The target is the cell division ATP-binding protein FtsE from Moorena.

Target sequence: MTQKAIIKLQGVTTTYPNNRGLFNVNLEVKSGDFLFITGPSGAGKSTLLKLLYGEQRPTQGKVFVDQFNVGQLRGDRLSFLRRRLGIVFQDYKLIPKRTVSENIAFVLWAQSFTRKEIKRRLTPTLKLVGLQHKANCFPEQLSGGEQQRVSLARAIVSTPPLILADEPTGNLDPDNSWQVLNILRKLNHLGTTVIVTTHDENLVRISNQPVVQLREGRLSCPF

Starting minibinder sequence: NKASRAIKKAEAQAEIAELLMKVAETGEITLEEVKRLIKAYRELGKQHEKEDYIDRLEDFLKFLKDYSEELINAVRKALEEAKQ

Predicted complex (target, then binder):
Amino acid sequence: MTQKAIIKLQGVTTTYPNNRGLFNVNLEVKSGDFLFITGPSGAGKSTLLKLLYGEQRPTQGKVFVDQFNVGQLRGDRLSFLRRRLGIVFQDYKLIPKRTVSENIAFVLWAQSFTRKEIKRRLTPTLKLVGLQHKANCFPEQLSGGEQQRVSLARAIVSTPPLILADEPTGNLDPDNSWQVLNILRKLNHLGTTVIVTTHDENLVRISNQPVVQLREGRLSCPF
Amino acid sequence: NKASRAIKKAEAQAEIAELLMKVAETGEITLEEVKRLIKAYRELGKQHEKEDYIDRLEDFLKFLKDYSEELINAVRKALEEAKQ
Repeated sequence: MTQKAIIKLQGVTTTYPNNRGLFNVNLEVKSGDFLFITGPSGAGKSTLLKLLYGEQRPTQGKVFVDQFNVGQLRGDRLSFLRRRLGIVFQDYKLIPKRTVSENIAFVLWAQSFTRKEIKRRLTPTLKLVGLQHKANCFPEQLSGGEQQRVSLARAIVSTPPLILADEPTGNLDPDNSWQVLNILRKLNHLGTTVIVTTHDENLVRISNQPVVQLREGRLSCPF
Repeated sequence: NKASRAIKKAEAQAEIAELLMKVAETGEITLEEVKRLIKAYRELGKQHEKEDYIDRLEDFLKFLKDYSEELINAVRKALEEAKQ
């Protein structure tokens, strides 16, 4: 059975000052794929993800996510697309005055889920990321690895078909990096499409997942 | 009709998501934005249940516990009106 592409970049160029940006990028990712996008800092990895969730628009070319032409989306349609995406940020972006469970539940609350739906989803999500015993803790009481797992829980609690993880292990030691990666692999095995940007070549190598390389704004297949 | 209700629902959901994500990022919300959230929650209540609107206002009031009394009172007033 042929998988349908959930992401298509067709001739995508996005330019910044000082000759930086993305240049004629072509990429297809199929539903259910796991893909690493590697490259050095400044290669355009974060820009590529911003194009996928509509924070950045292409100068040339087209970006399709879940059949939406993202560059043409505005307002409530862009909001709809973003609610179908789970985005994991390197800097956690946790609400410091709210507990772990409140941080995770906030995502569903902002998406207008009912109290019943939030309660039903919260406990299984905490269990998946191994934080059920920390539900009433505040972010300042957590290690960096635990904070990143809260960030991951926030990204996945709505059961999005596509996860975009921007350097999700960039602030973590190797053991915590593996924990985050293994949660992402488990979700992928359950059918979720996963895109991970990273500059950690060792993590990519030992994961045995498909890889594309981004260098100076241009994609290449390393092998 | 179903199409009109679906459009109003989507608009209210987008408004709620946009405003709450801004508040989470900045920690700031204006009285006008609180009123917009109340209006959006009321629109969702037309699509669901009156109890759903009351629940959402109660949760919003809890969220605002660390904010100014002016903002809290705007939500309190809406909640009192909804319970009558």

Every structure and every effect on binding described here is a computed prediction, not a measurement.

Problem: What does swapping the binder's F to W at position 60 do?

Solution: Predicted binding is much weaker. F60, in the binder's third helix, rests against the target's W109, whereas with W60 the model cannot place the binder reliably. The larger ring may not fit there. The starting design remains the parent, the best design so far.

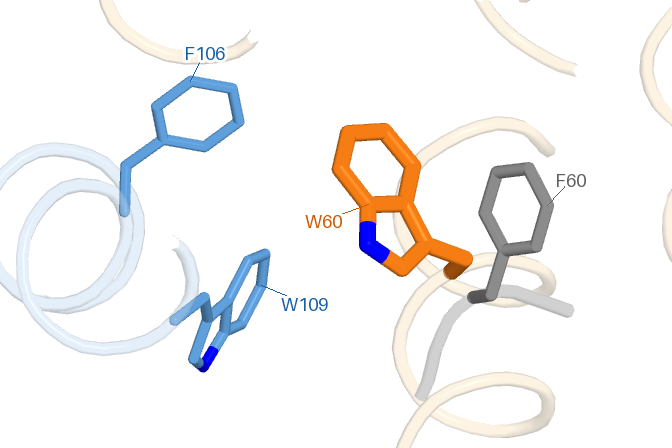
F to W at position 60 near the target's F106 and W109, with the old side chain gray, the new one orange and target residues blue. The close-ups each come from a single predicted structure, whose polar contacts are dashed; the text counts only contacts that most of the models share.

Problem: How does M to E at position 21, in the first helix, compare?

Solution: The binder is more likely to bind, by the model. M21 has no lasting contact with the target, and E21 only grazes the target's F106, so the contacts do not explain the gain. This design becomes the parent.

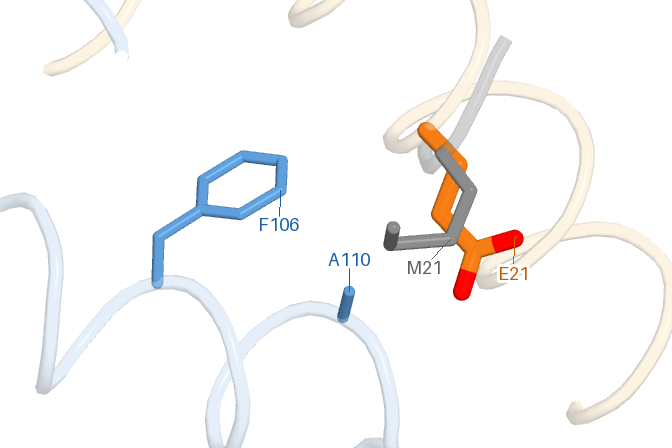
M to E at position 21, with the target's F106 and A110.

Problem: What follows from A to Q at position 14, E to N at 18 and H to R at 48?

Solution: This step is predicted to boost binding. A14 simply leans on the target's D76. Q14 keeps that contact and hydrogen-bonds to D76's backbone and to the target's R83. N18 bonds to both residues, where E18 engaged neither. Position 48 has no steady contact either way.

Nearby, the binder's E21 gains a salt bridge to R83, its A17 touches R83 and forms a backbone hydrogen bond with the target's A110, and its E11 no longer sits near the like-charged D76. Amides can both donate and accept hydrogen bonds, which plausibly suits this pair of opposite charges. All three swaps carry forward, with none individually credited.

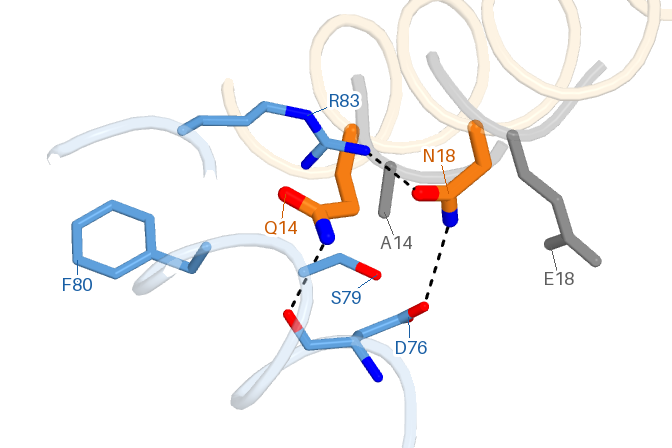
A to Q at position 14 and E to N at 18, with the target's D76 and R83.

Problem: What about E to K at position 21, R to L at 56, E to R at 58 and D to E at 66?

Solution: Predicted binding falls sharply, and no dependable complex emerges. In the parent, E21, E58 and D66 form salt bridges with the target's R83, R115 and R98 respectively, while R56 hydrogen-bonds to the backbone of the target's S112. Two swaps reverse charges that face arginines, a likely though unisolated cause. The parent stays.

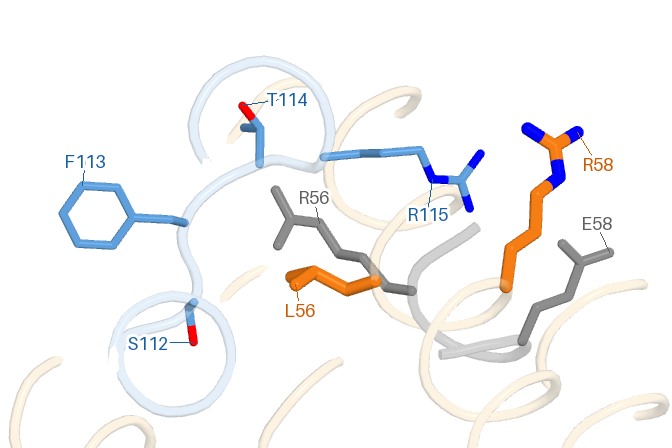
R to L at position 56 and E to R at 58, with the target's S112 and R115.

Problem: How does the binder fare with L to V at position 20, E to Y at 58 and F to L at 60?

Solution: By the model, it is far less likely to bind, and its placement is uncertain. The parent's L20 nestles against the target's F106, W109 and A110, with F60 also on W109. Shrinking both may loosen this hydrophobic cluster, and Y58 cannot replace the salt bridge to the target's R115. None of the swaps is kept.

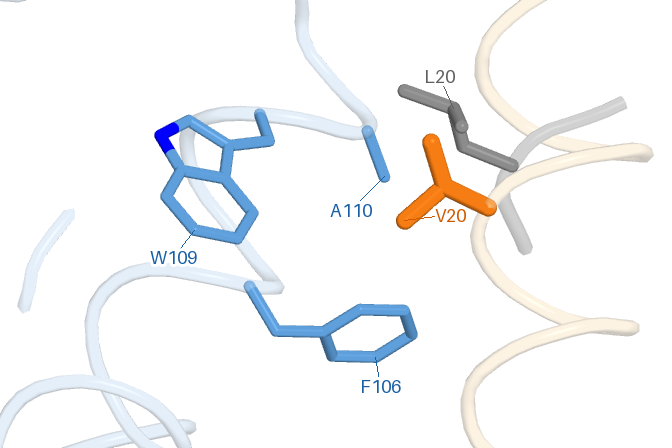
L to V at position 20, with the target's F106, W109 and A110.

Problem: What happens with just Q to N at position 14?

Solution: Predicted binding is about the same. N14 still touches the target's D76 and hydrogen-bonds to D76 and R83, although Q14's bond to the D76 backbone is gone. Either amide seems to serve. The parent keeps Q14.

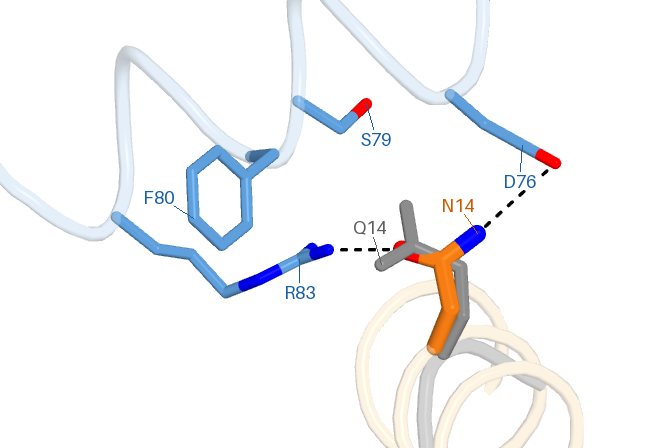
Q to N at position 14, with the target's D76 and R83.

Problem: What comes of Q to F at position 14, F to M at 60 and D to S at 66?

Solution: The set is predicted to diminish binding greatly. F14 lies against the target's F80 and gives up the hydrogen bonds to D76 and R83. M60 only skims the target's W109, and S66 trades the salt bridge with its R98 for a faint touch. New bonds from the binder's R48 and R56 to the target's backbone apparently cannot compensate. The parent stands.

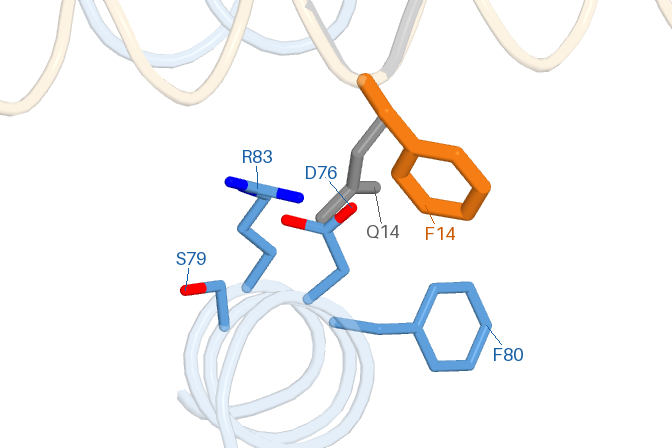
Q to F at position 14, with the target's D76, F80 and R83.

Problem: What is the effect of Q to A at position 14, N to S at 18 and E to M at 21?

Solution: Predicted binding is far weaker. A14 still touches the target's D76, but S18 has no steady partner and M21 just brushes the target's F106. All three positions lose their polar links to the D76 and R83 patch, suggesting that this network matters as a whole. The swaps are dropped.

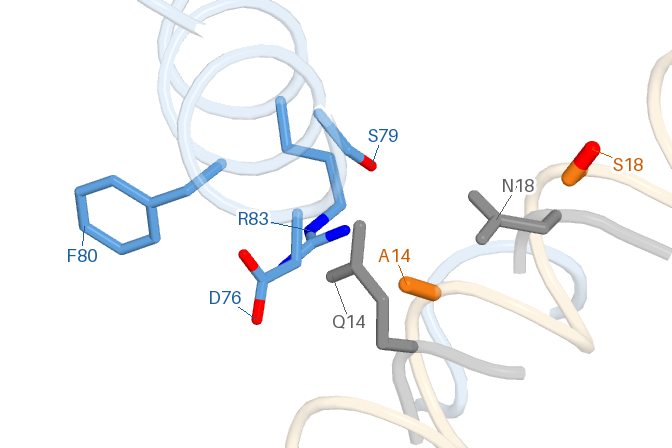
Q to A at position 14 and N to S at 18, with the target's D76 and R83.

Problem: What about I to G at position 16, E to K at 21, R to E at 56 and K to M at 65?

Solution: The design is much less likely to bind, by the model, which finds no convincing arrangement. The parent's I16 and K65 make little or no contact, but glycine can destabilize a helix. K21 would also put a positive charge by the target's R83, and E56 cannot donate R56's hydrogen bond to the target's S112 backbone. Any of these could contribute. The parent is unchanged.

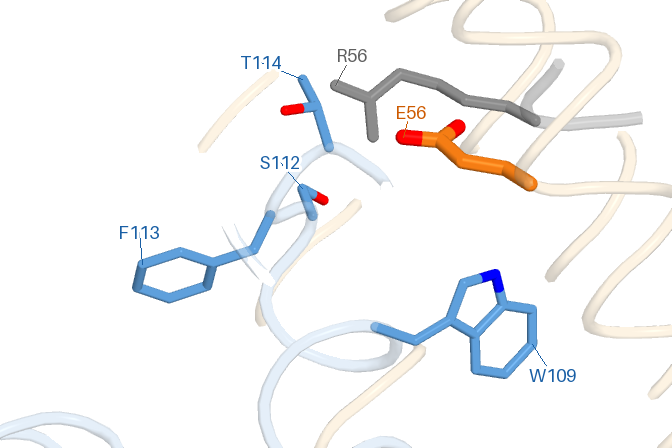
R to E at position 56, with the target's S112 and F113.

Problem: How do A to I at position 17, A to V at 24, L to I at 44 and F to L at 60 play out?

Solution: Together they are predicted to diminish binding severely. I17 touches the target's R83 and Q111 but loses A17's backbone bond with A110. V24 meets the target's W109 instead of I95 and F106. I44 loses a marginal contact, while L60 stays on W109. The binder's Q14 and N18 also shed hydrogen bonds, so the bulkier, branched residues may displace the first helix. Nothing carries forward.

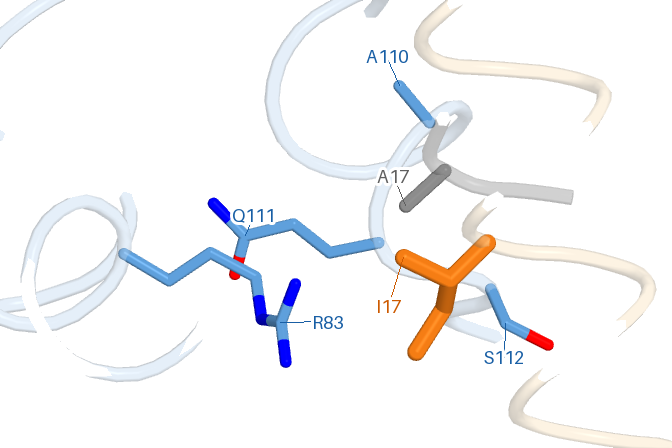
A to I at position 17, with the target's R83, A110 and Q111.

Problem: What results from I to A at position 16, L to K at 20 and F to S at 63?

Solution: Predicted binding drops steeply, with no trustworthy placement. In the parent, both L20 and F63 cover the target's F106 and W109, and I16 lies at the edge of the contact. A charged lysine and a small serine are probably poor partners for those aromatic rings. The parent is retained.

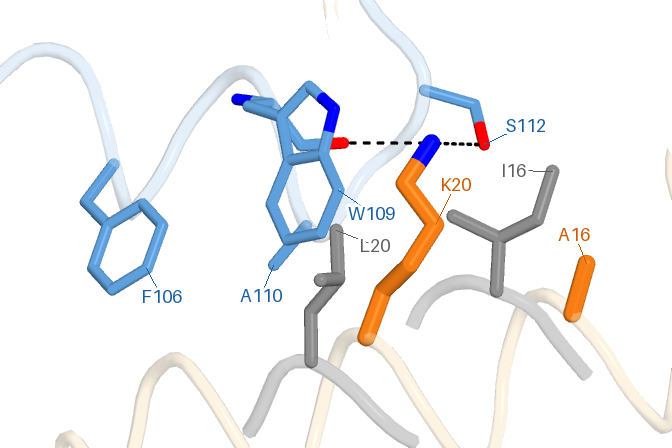
L to K at position 20 and I to A at 16, with the target's F106, W109 and A110.

Problem: What about Q to A at position 14, N to R at 18, E to I at 21 and F to L at 60?

Solution: Predicted binding is weaker. R18 forms a salt bridge with the target's D76, and L60 keeps contact with its W109. However, positions 14, 18 and 21 all lose their bonds to the target's R83, and the binder's D66 loses its bridge to R98. One new charge pair seems insufficient to cover these losses. The parent stays.

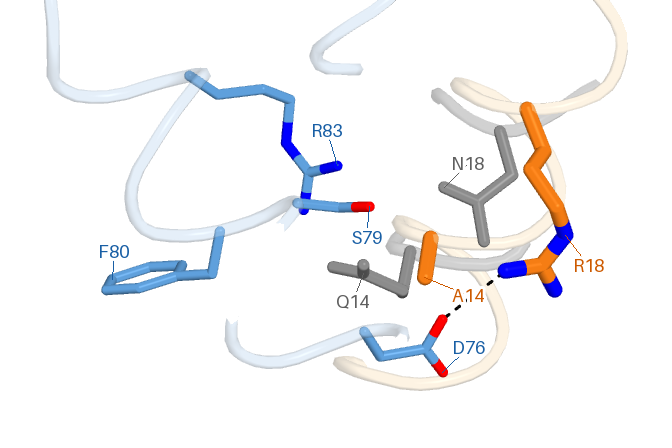
Q to A at position 14 and N to R at 18, with the target's D76 and R83.

Problem: How does the binder respond to V to A at position 23, A to W at 24, F to L at 60 and K to R at 65?

Solution: It is more likely to bind, by the model. A24 touches the target's I95 and F106, and the broad ring of W24 extends this to R98 and N103. Where K65 had no steady contact, R65 forms a salt bridge with the target's E102, though it also lies against the like-charged R98. L60 maintains the contact with the target's W109, and position 23 stays out of the interface. The wider coverage and added bridge may both help, but neither is tested alone. All four swaps enter the new parent.

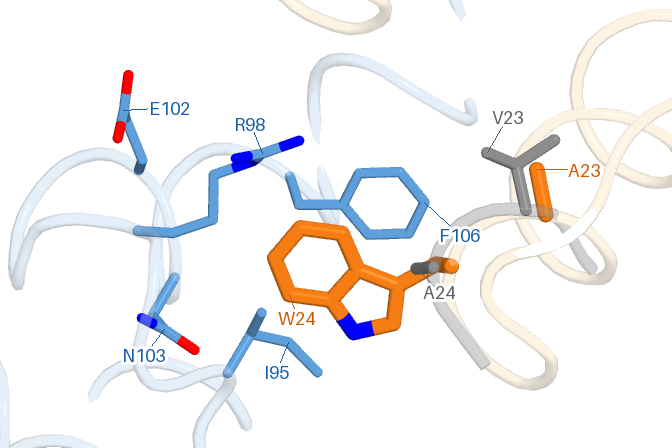
A to W at position 24 and V to A at 23, with the target's I95, R98, N103 and F106.

Problem: What follows from L to F at position 20, D to Y at 55, F to L at 63 and R to M at 65?

Solution: Predicted binding is much weaker. F20 touches the same target residues as L20, but L63 no longer reaches the target's F106. Y55 and M65 lose the salt bridges to the target's R115 and E102. With so much lost elsewhere, F20 itself cannot be judged. The parent holds.

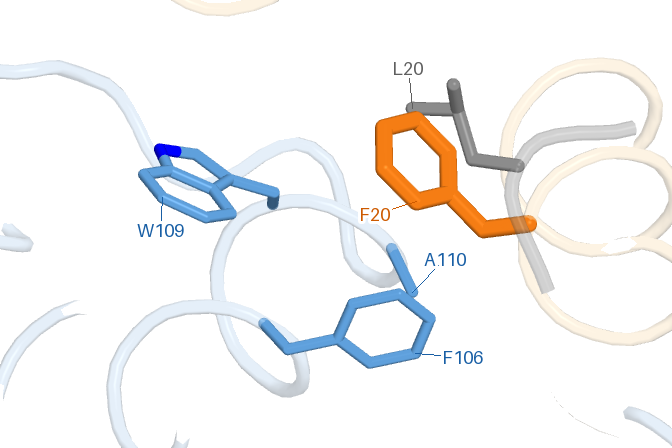
L to F at position 20, with the target's F106, W109 and A110.

Problem: What does L to R at position 20 do by itself?

Solution: This swap is predicted to diminish binding drastically, leaving the binder without a reliable position. L20 sits against the target's F106, W109 and A110, and burying a long, charged side chain there is probably costly. The parent keeps L20.

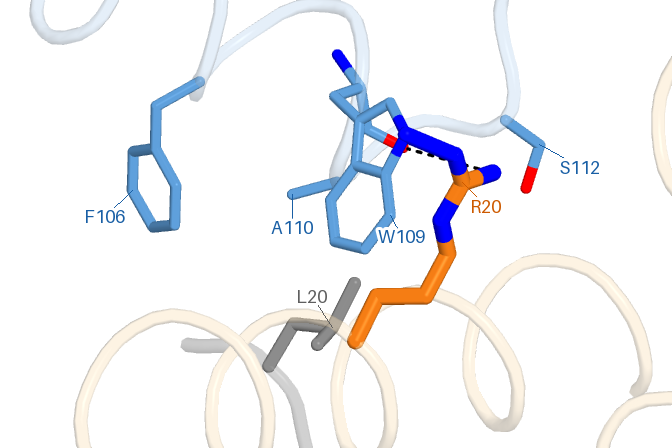
L to R at position 20, with the target's F106, W109 and A110.

Problem: What about Q to E at position 14, W to L at 24, D to E at 55 and R to F at 56?

Solution: The model makes this binder far less likely to bind. E14 forms a salt bridge with the target's R83 but brings a negative charge close to its D76. L24 lets go of the target's R98 and N103, E55 loses the salt bridge to R115 despite keeping its charge, and F56 touches S112 and F113 without R56's hydrogen bond. The swaps are discarded.

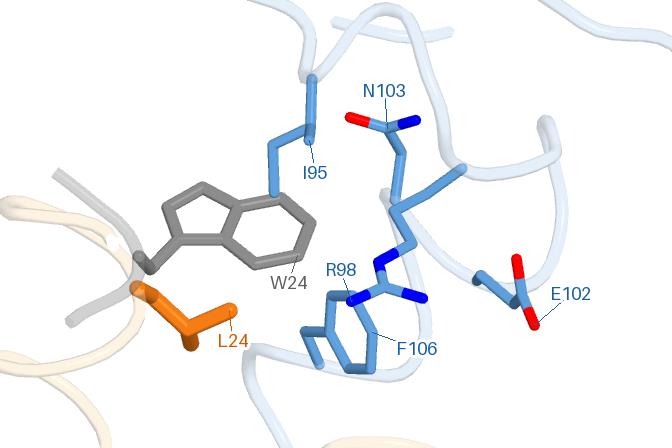
W to L at position 24, with the target's I95, R98, N103 and F106.

Problem: What happens with W to Y at position 24, D to I at 59 and F to I at 63?

Solution: Predicted binding is far weaker. Y24 hydrogen-bonds to the target's R154 and K93 backbone, but leaves R98 and N103. I59 exchanges the salt bridge with the target's R115 for nonpolar contact, and I63 loses touch with F106. The binder's Q13 gains bonds while its Q14, A17 and L20 lose contacts, suggesting a shifted first helix. The parent stays.

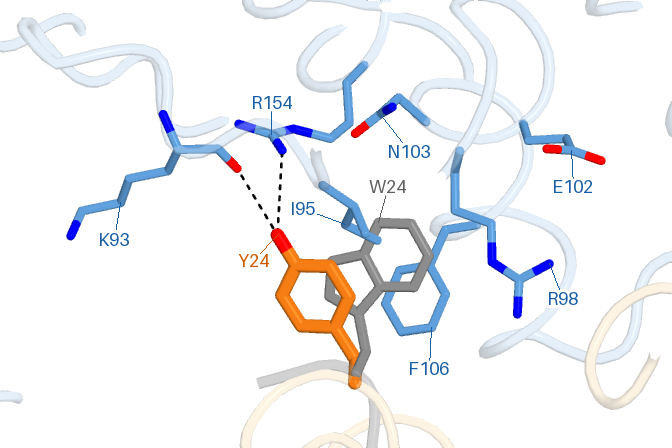
W to Y at position 24, with the target's K93, I95, F106 and R154.

The best design overall comes from step 13, and its predicted binding is much stronger than the starting design's. It carries Q14, N18, E21, A23, W24, R48, L60 and R65 as its swaps.

Final sequence: NKASRAIKKAEAQQEIANLLEKAWETGEITLEEVKRLIKAYRELGKQREKEDYIDRLEDLLKFLRDYSEELINAVRKALEEAKQ

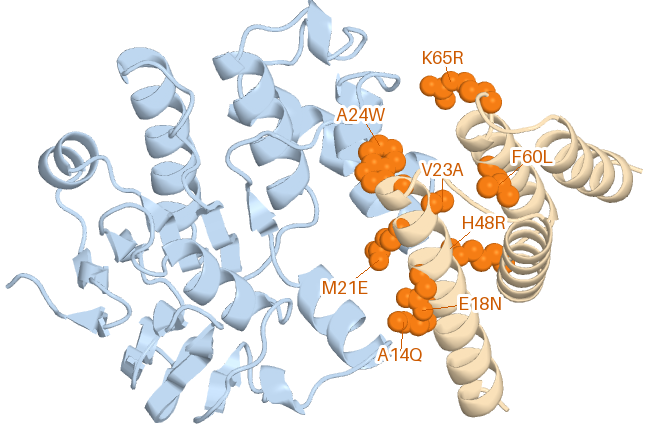
The final complex, with the target pale blue, the binder pale orange and side chains that differ from the start as orange spheres.

The predictions favor a hydrophobic center covering the target's F106 and W109, built from the binder's L20, F63 and L or F at position 60, with W24 extending toward the target's I95, R98 and N103. Around it they favor polar partners: an amide at 14, with N18 and E21, for the target's D76 and R83; acids at 55, 58 and 59 for its R115; R56 for its S112 backbone; and R65 and D66 for its E102 and R98. A small A17 appears to suit the close approach to the target's A110.

The clearest things to avoid, by the model, are R at position 20 and W at 60, each tested alone. Combined swaps also argue, less directly, against reversing charges that face the target's arginines, shrinking F63, or trading the polar network for hydrophobic contacts.